# Reviewing a nanobody against a Sutcliffiella adhesin

Target, an adhesin from Sutcliffiella: MNISNEAKIALENILEEHEANNVRLFHNSTCGDTPVGISLDNPKKDDIVVTINEINIAMEPEVESLLKGVTLKVEEGPYGEALVFEGLELNCCCD

Starting nanobody, numbered sequentially: QVQLVESGGGSVQAGGSLRLSCAASGQTSSINAYGWFRQAPGKEREGVAALNLSFRTTYYADSVKGRFTVSLDNAKNTVYLQMNSLKPEDTALYYCAATNRILIKAPNERGYQYWGQGTQVTVSA

In silico complex, binder last:
């Protein structure tokens, strides 16, 4: 997993505003959505803890393999700015 | 898919209060933000308040700061807009909206994927 410089800056601002020390990535199994969610929760017992582009990341073990070759980026559009996981496939709504 | 149903609109005198509710159903665990928008007759729809669940941030339009409060009851999947010290200029059709996008900044209606049908708020002088 990579973090773009734009996403680093956005996350640093968010972390500072909330006096938080890490970003947490968790598994989301909802049909039709990204399989990885983001929060400012403290790391949990079985989380994998790493530093990526100077951002402290805690992730559930289930998402580690999903994030291989994935980049957290800022997407800019008519809606403004959003964080996106570039290279991450959406959950299938099949069956 | 997410369905949003607003309620709690009505008529009130200036200085009064109303609490709007937005009941969310369907795949609500994927929602990253809720927003309240309003549209007065002949005007463009504007963002009023928002709640970012990913980062636990709130946003309020300058015109409503200190008077309106957005909140969420997770157990009921219901978002509230408490509106105090209401003014005639608050008269509008109020919409609840939700999105799976991880929004970084203040609400832009184009960032919201799911919309309610709206509830009318009328504030008389």
């Amino acid at each position: 997993m990579n973090i773009s410089n734009e996403a680093k800056i956005a996350l640093e601002n968010i972390l500072e505003e909330h006096e938080a020390n890490n970003v947490r990535l968790f598994h989301n199994s909802t049909c039709g959505d990204t399989p990885v969610g983001i929060s400012l929760d403290n790391p949990k017992k079985d989380d994998i803890v790493v530093t990526i582009n100077e951002i402290n990341i805690a992730m559930e073990p289930e998402v580690e393999s999903l994030l291989k070759g994935v980049t957290l980026k800022v997407e800019e559009g008519p809606y403004g700015e959003a964080l996106v996981f570039e290279g991450l496939e959406l959950n299938c709504c099949c069956d | 898919q997410v369905q949003l149903v607003e309620s709690g609109g009505g008529s009130v005198q200036a200085g009064g209060s109303l609490r709007l509710s937005c009941a969310a159903s369907g795949q609500t665990s994927s929602i990253n933000a809720y927003g309240w928008f309003r549209q007065a007759p002949g005007k463009e729809r504007e963002g009023v308040a928002a709640l970012n669940l990913s980062f636990r941030t709130t946003y309020y339009a300058d015109s409503v700061k200190g008077r309106f409060t957005v909140s969420l009851d997770n157990a009921k999947n219901t978002v509230y807009l408490q509106m105090n010290s209401l003014k005639p200029e608050d008269t509008a059709l109020y919409y609840c909206a939700a999105t799976n996008r991880i929004l970084i900044k203040a609400p832009n209606e184009r960032g919201y994927q799911y919309w309610g049908q709206g509830t009318q708020v009328t504030v008389s002088a």

All structures here are computed models, and the binding outcomes are predicted from them, not measured.

## R to L at position 56

The binder's R56, in CDR2, forms a salt bridge with target D41. Swapping it for leucine is predicted to destabilize the complex. L56 keeps no steady contact, so the lost charge pair is the likely cost. The starting design remains the running best.

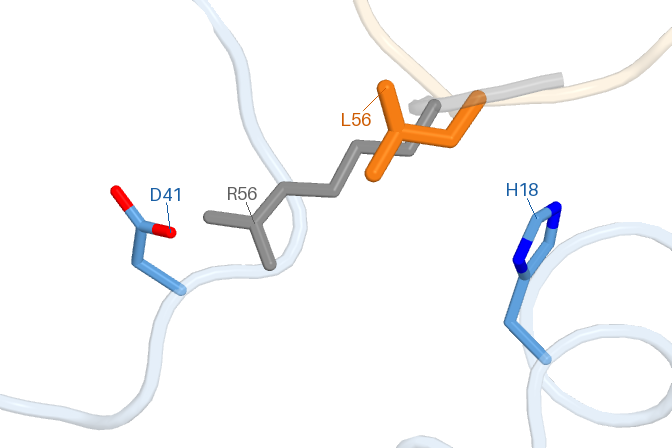
R to L at position 56 near target H18 and D41, with the old side chain gray, the new one orange and target residues blue. These views use one predicted model apiece and draw its polar contacts as dashes; the text follows the consensus of the predictions, so the two can differ.

## Q to L at position 27, G to W at position 111

Q27 in CDR1 grazes target C31, and G111 in CDR3 grazes target Y79. Together, these swaps are expected to hurt. L27 stays peripheral, while W111 lies against target E75, E76, G77, G80 and A82 and hydrogen-bonds to the G80 backbone. Binder R101 loses target Y79, suggesting that the bulky ring disturbs existing packing, though neither swap is tested alone.

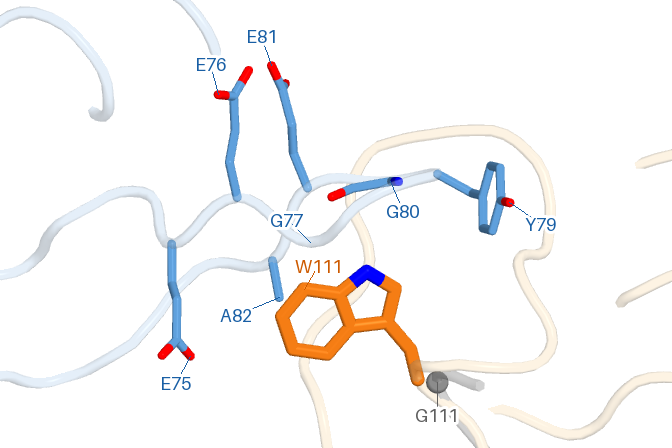
G to W at position 111, with target E75, E76, G77, Y79 and G80.

## S to N at position 54

S54 in CDR2 only brushes target I38, S39 and L40. The mutant is predicted to stabilize the complex and becomes the running best. N54 packs against target I38 and hydrogen-bonds to its backbone. The longer amide probably reaches a strand that serine cannot engage well.

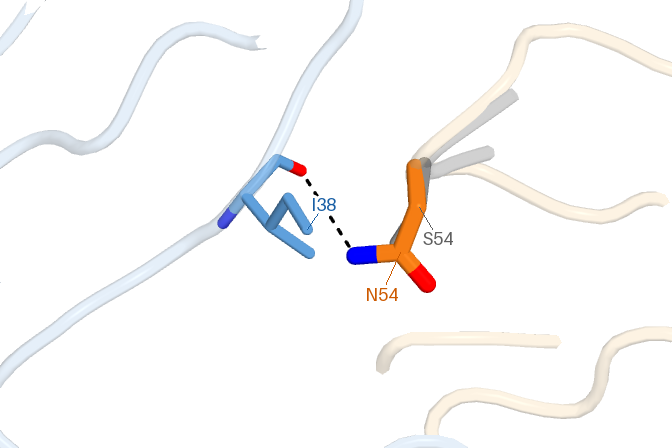
S to N at position 54, beside target I38.

## F to M at position 55, I to E at position 102, L to S at position 103

Binder F55 rests on target I14 and L40, its backbone hydrogen-bonding to H18. In CDR3, I102 packs against target I38 and L83, and L103 skims target Y79, E81 and A82. This mutant is expected to hurt badly. It yields no reliable pose, so placing a charge on a hydrophobic patch is only a plausible cause.

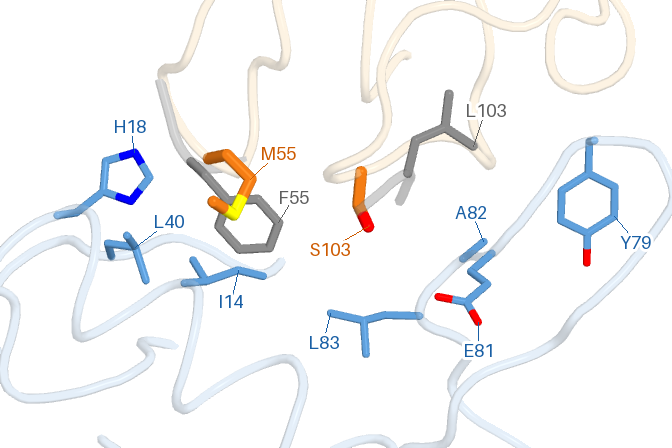
F to M at position 55 and L to S at position 103, overlaid on the earlier pose near target I14, L40, Y79 and E81.

## I to A at position 102

Besides covering target I38 and L83, binder I102 pairs backbone to backbone with L83. Alanine here is predicted to destabilize the complex greatly. The backbone bond survives, but the packing goes, as do binder N54's packing against I38 and binder F55's bond to target H18. Isoleucine's bulk apparently both fills the patch and helps seat CDR2.

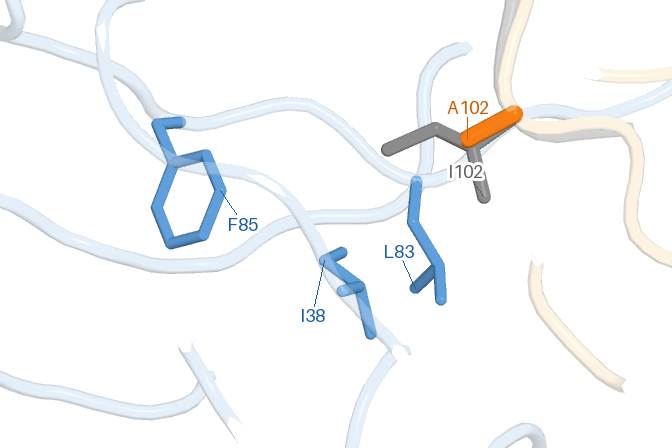
I to A at position 102, with target I38, L83 and F85.

## T to H at position 57, I to L at position 102, R to I at position 110

Binder T57 touches target H18, I102 covers target I38 and L83, and binder R110 lies against target P78 and Y79. The combination is expected to hurt severely. No dependable complex emerges, leaving no contacts to show which swap is responsible.

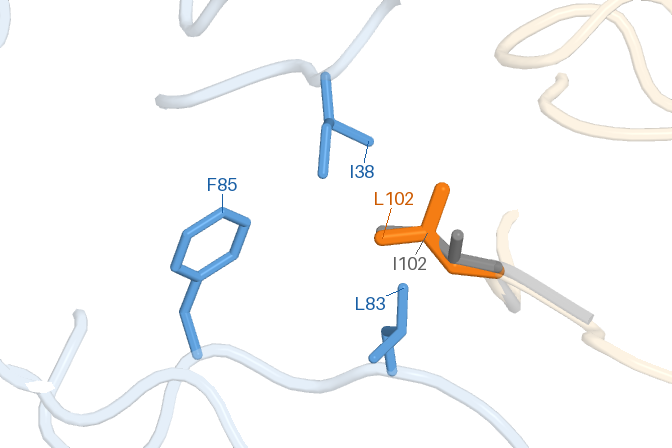
I to L at position 102, with target I38, L83 and F85.

## F to Y at position 55, N to G at position 108

Binder F55 contacts target I14, L40 and H18, while N108 in CDR3 hydrogen-bonds to the target's P78 backbone and touches Y79. The pair is predicted to destabilize the complex sharply. Y55 still packs but loses the backbone bond to H18, and G108 has no steady partner. Binder K105 also loses its salt bridge to target E81, and binder N54 its packing against target I38. The added hydroxyl, a more flexible CDR3 or both may unsettle the loops.

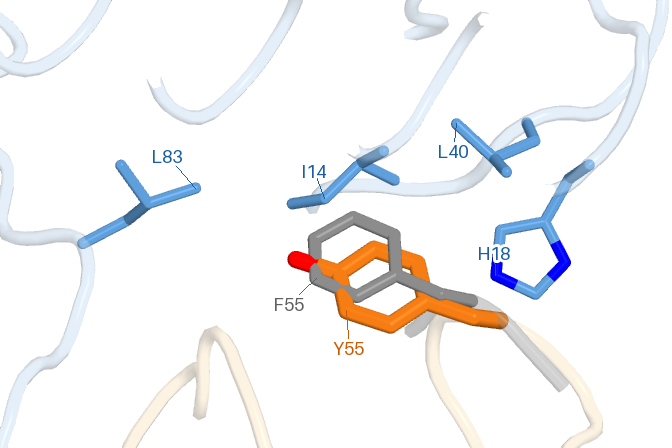
F to Y at position 55, among target I14, H18, L40 and L83.

## F to Y at position 55, R to N at position 101, I to L at position 104

Binder F55 sits on target I14 and L40, and binder R101 on target Y79. I104 in CDR3 nestles among target A10, V74, E81 and L83, sharing a backbone hydrogen bond with E81. These swaps are expected to hurt greatly. The binder cannot be placed with confidence, so the cause stays open.

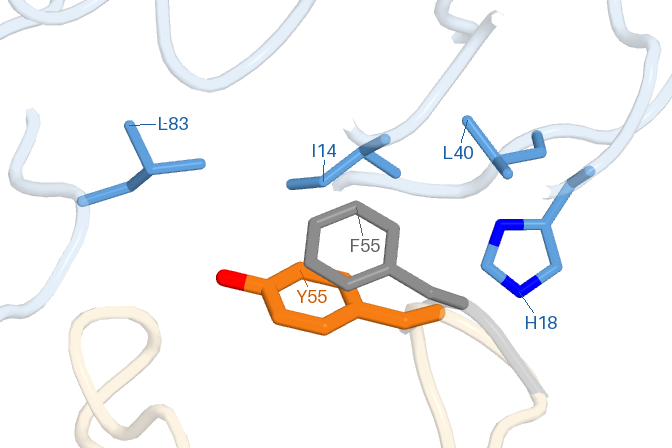
F to Y at position 55, overlaid on the earlier pose with target I14, H18, L40 and L83.

## T to G at position 57, I to P at position 102, G to A at position 111

On the binder, T57 meets target H18, I102 covers target I38 and L83, and G111 brushes target Y79. The mutant is predicted to destabilize the complex heavily, and its pose is uncertain. Proline lacks an amide hydrogen and could disrupt backbone pairing with L83, although the other swaps may contribute.

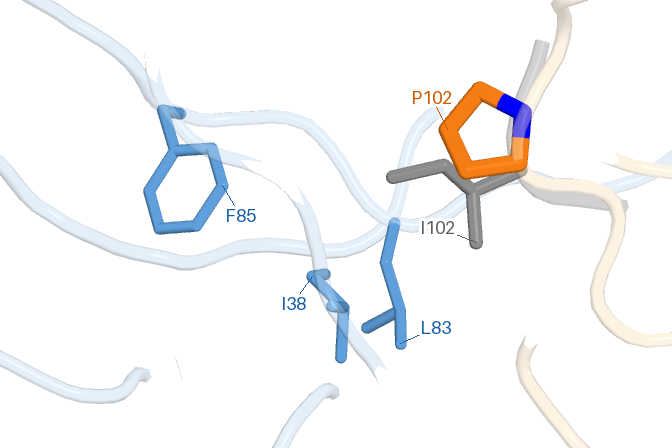
I to P at position 102, with target I38, L83 and F85.

## N to F at positions 54 and 108

These binder asparagines hydrogen-bond to the target backbone, at I38 and P78 respectively. Replacing both is expected to hurt a great deal. No convincing pose results, perhaps because phenylalanine adds bulk and its side chain can make neither bond.

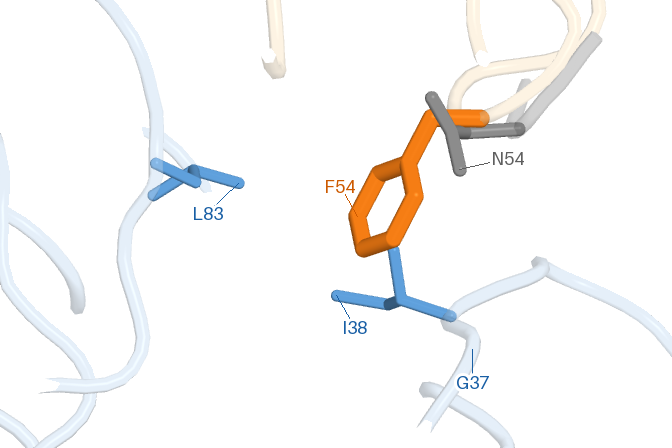
N to F at position 54, overlaid on the earlier pose near target G37, I38 and L83.

## R to K at position 101

Binder R101 leans on target Y79. Predicted stability is about unchanged with lysine, and the running best keeps arginine. K101 makes the same contact, suggesting that either long, positive side chain serves.

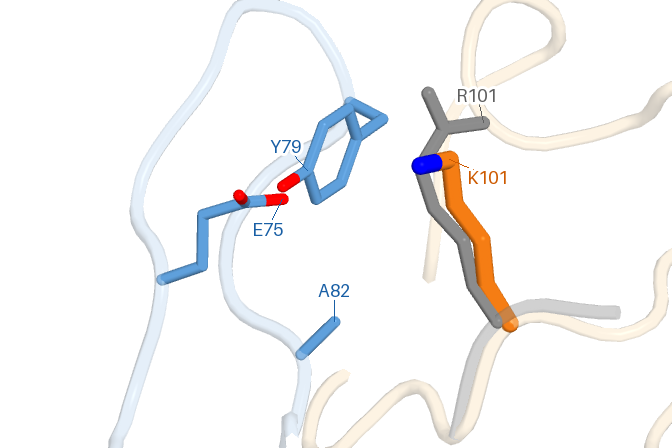
R to K at position 101, near target E75, Y79 and A82.

## T to S at position 57, I to L at position 104

Binder T57 packs against target H18, and binder I104 against target A10, V74, E81 and L83. This mutant is expected to help, and both swaps join N54 in the running best. S57 only grazes H18, whereas L104 keeps the old contacts, including the E81 backbone bond, and adds target A82. Leucine's shape may fit better, but its effect is not isolated.

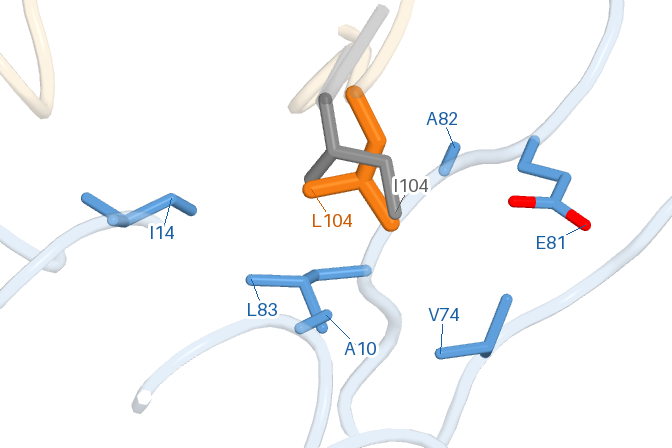
I to L at position 104, among target A10, V74, E81, A82 and L83.

## A to E at position 106

A106 in CDR3 has no steady target contact. The swap is expected neither to help nor to hurt, and the running best stands. E106 finds no partner either, which probably explains the indifference.

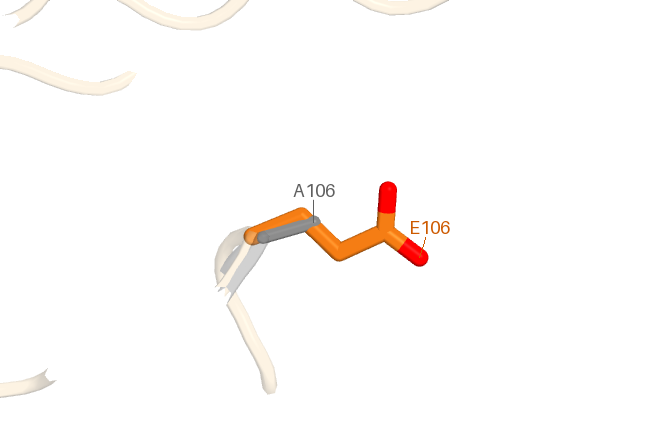
A to E at position 106, with no target residue near enough to draw.

## N to Y at position 54

Binder N54 packs against target I38 and bonds to its backbone. Tyrosine is predicted to destabilize the complex severely. Y54 touches target F26, I38 and S39 but loses the hydrogen bond, so broader packing seems a poor substitute for a well-placed amide.

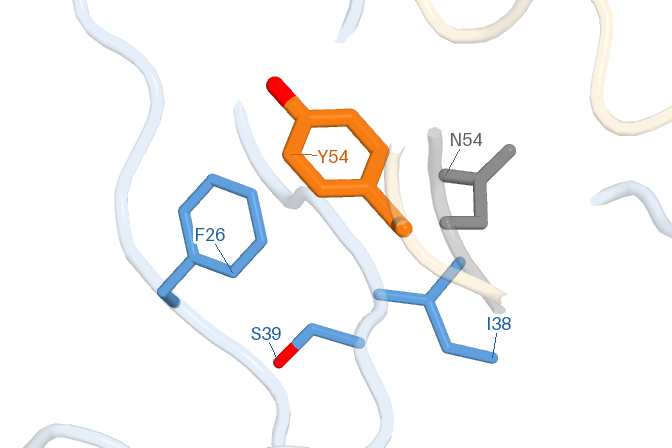
N to Y at position 54, with target F26, I38 and S39.

## T to S at position 99, A to E at position 106, P to N at position 107

None of these CDR3 residues steadily touches the target. The swaps are predicted to stabilize the complex, and all three enter the running best. The new residues make no steady contacts either, while binder S30 loses its hydrogen bond to target D33 and binder N108 leaves target P78 and Y79. The contacts do not explain the gain; a change in loop shape is one possibility.

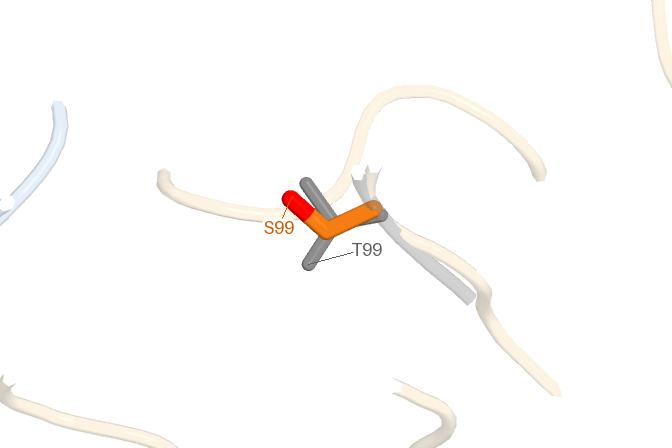
T to S at position 99, with no target residue near enough to draw.

## N to S at position 54, R to K at position 110

Binder N54 bonds to target I38, and binder R110 spans target P78 and Y79. This pair is expected to hurt. S54 gives up the hydrogen bond and K110 holds only P78, although binder R101 gains target A82. The earlier single swap at 54 implicates serine, leaving lysine's share unclear.

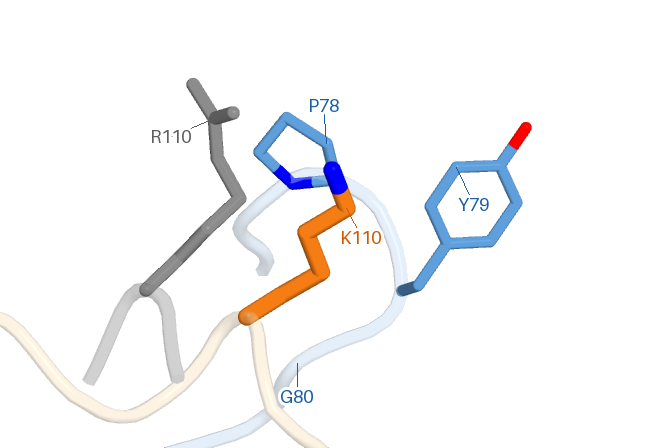
R to K at position 110, near target P78, Y79 and G80.

## F to Y at position 55, S to P at position 57

Binder F55 covers target I14 and L40 and bonds through its backbone to target H18, which binder S57 brushes. The mutant is predicted to destabilize the complex greatly. Y55 keeps the packing but not the bond, and P57 still only brushes H18. Binder N54 and K105 stop packing against target I38 and E81 respectively. Similar losses in the mutant pairing Y55 with G108 point to the hydroxyl, though proline may also strain CDR2.

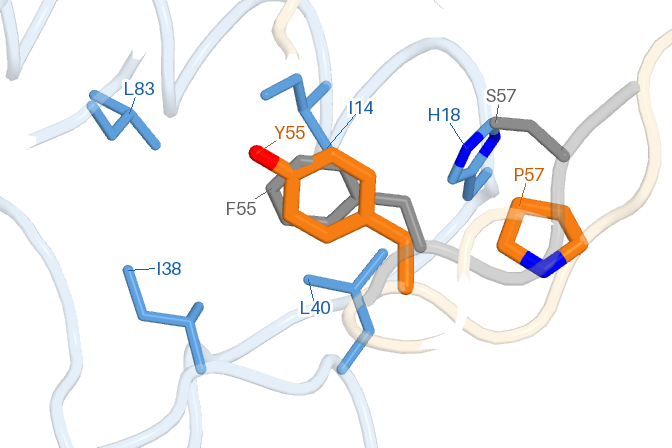
F to Y at position 55 and S to P at position 57, with target I14, H18, I38 and L40.

## The overall best and what this target wants

The overall best carries N54, S57, S99, L104, E106 and N107. Its modeled interface is confident, and its complex is predicted to be far more stable than the starting one.

Final sequence: QVQLVESGGGSVQAGGSLRLSCAASGQTSSINAYGWFRQAPGKEREGVAALNLNFRSTYYADSVKGRFTVSLDNAKNTVYLQMNSLKPEDTALYYCAASNRILLKENNERGYQYWGQGTQVTVSA

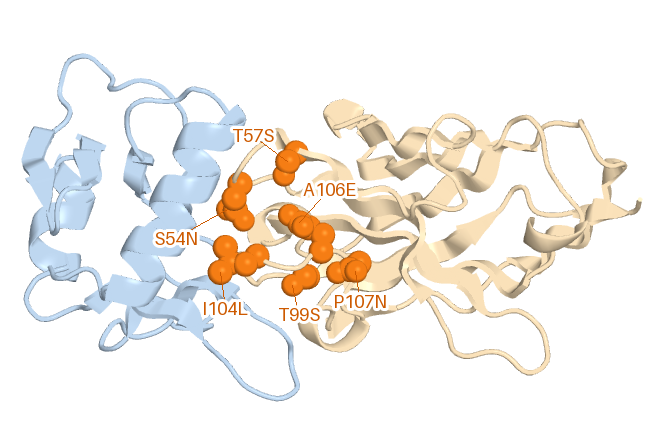
The whole final complex, with the target pale blue, the binder pale orange and side chains that differ from the start as orange spheres.

The predictions favor hydrophobic binder side chains on the target's nonpolar helix and strand surface: F55 on target I14 and L40, I102 on target I38 and L83, and L104 among target A10, V74, A82 and L83. Binder positions 102 and 104 also pair with the target backbone at L83 and E81.

Around this core, they favor a compact amide at binder position 54 for the target's I38 backbone, and arginine at 56 for target D41. Arginine or lysine suits position 101 against target Y79. Binder K105 keeps a salt bridge to target E81 and binder R110 packs against target P78 and Y79, though neither is tested alone. CDR3 residues outside the contact surface can matter too.

The predictions argue against shrinking position 102, putting an aromatic ring at 54 or removing the charge at 56. Every mutant that replaces F55 or I102 is expected to hurt badly, even with a close relative, but of those swaps only alanine at 102 is tested by itself.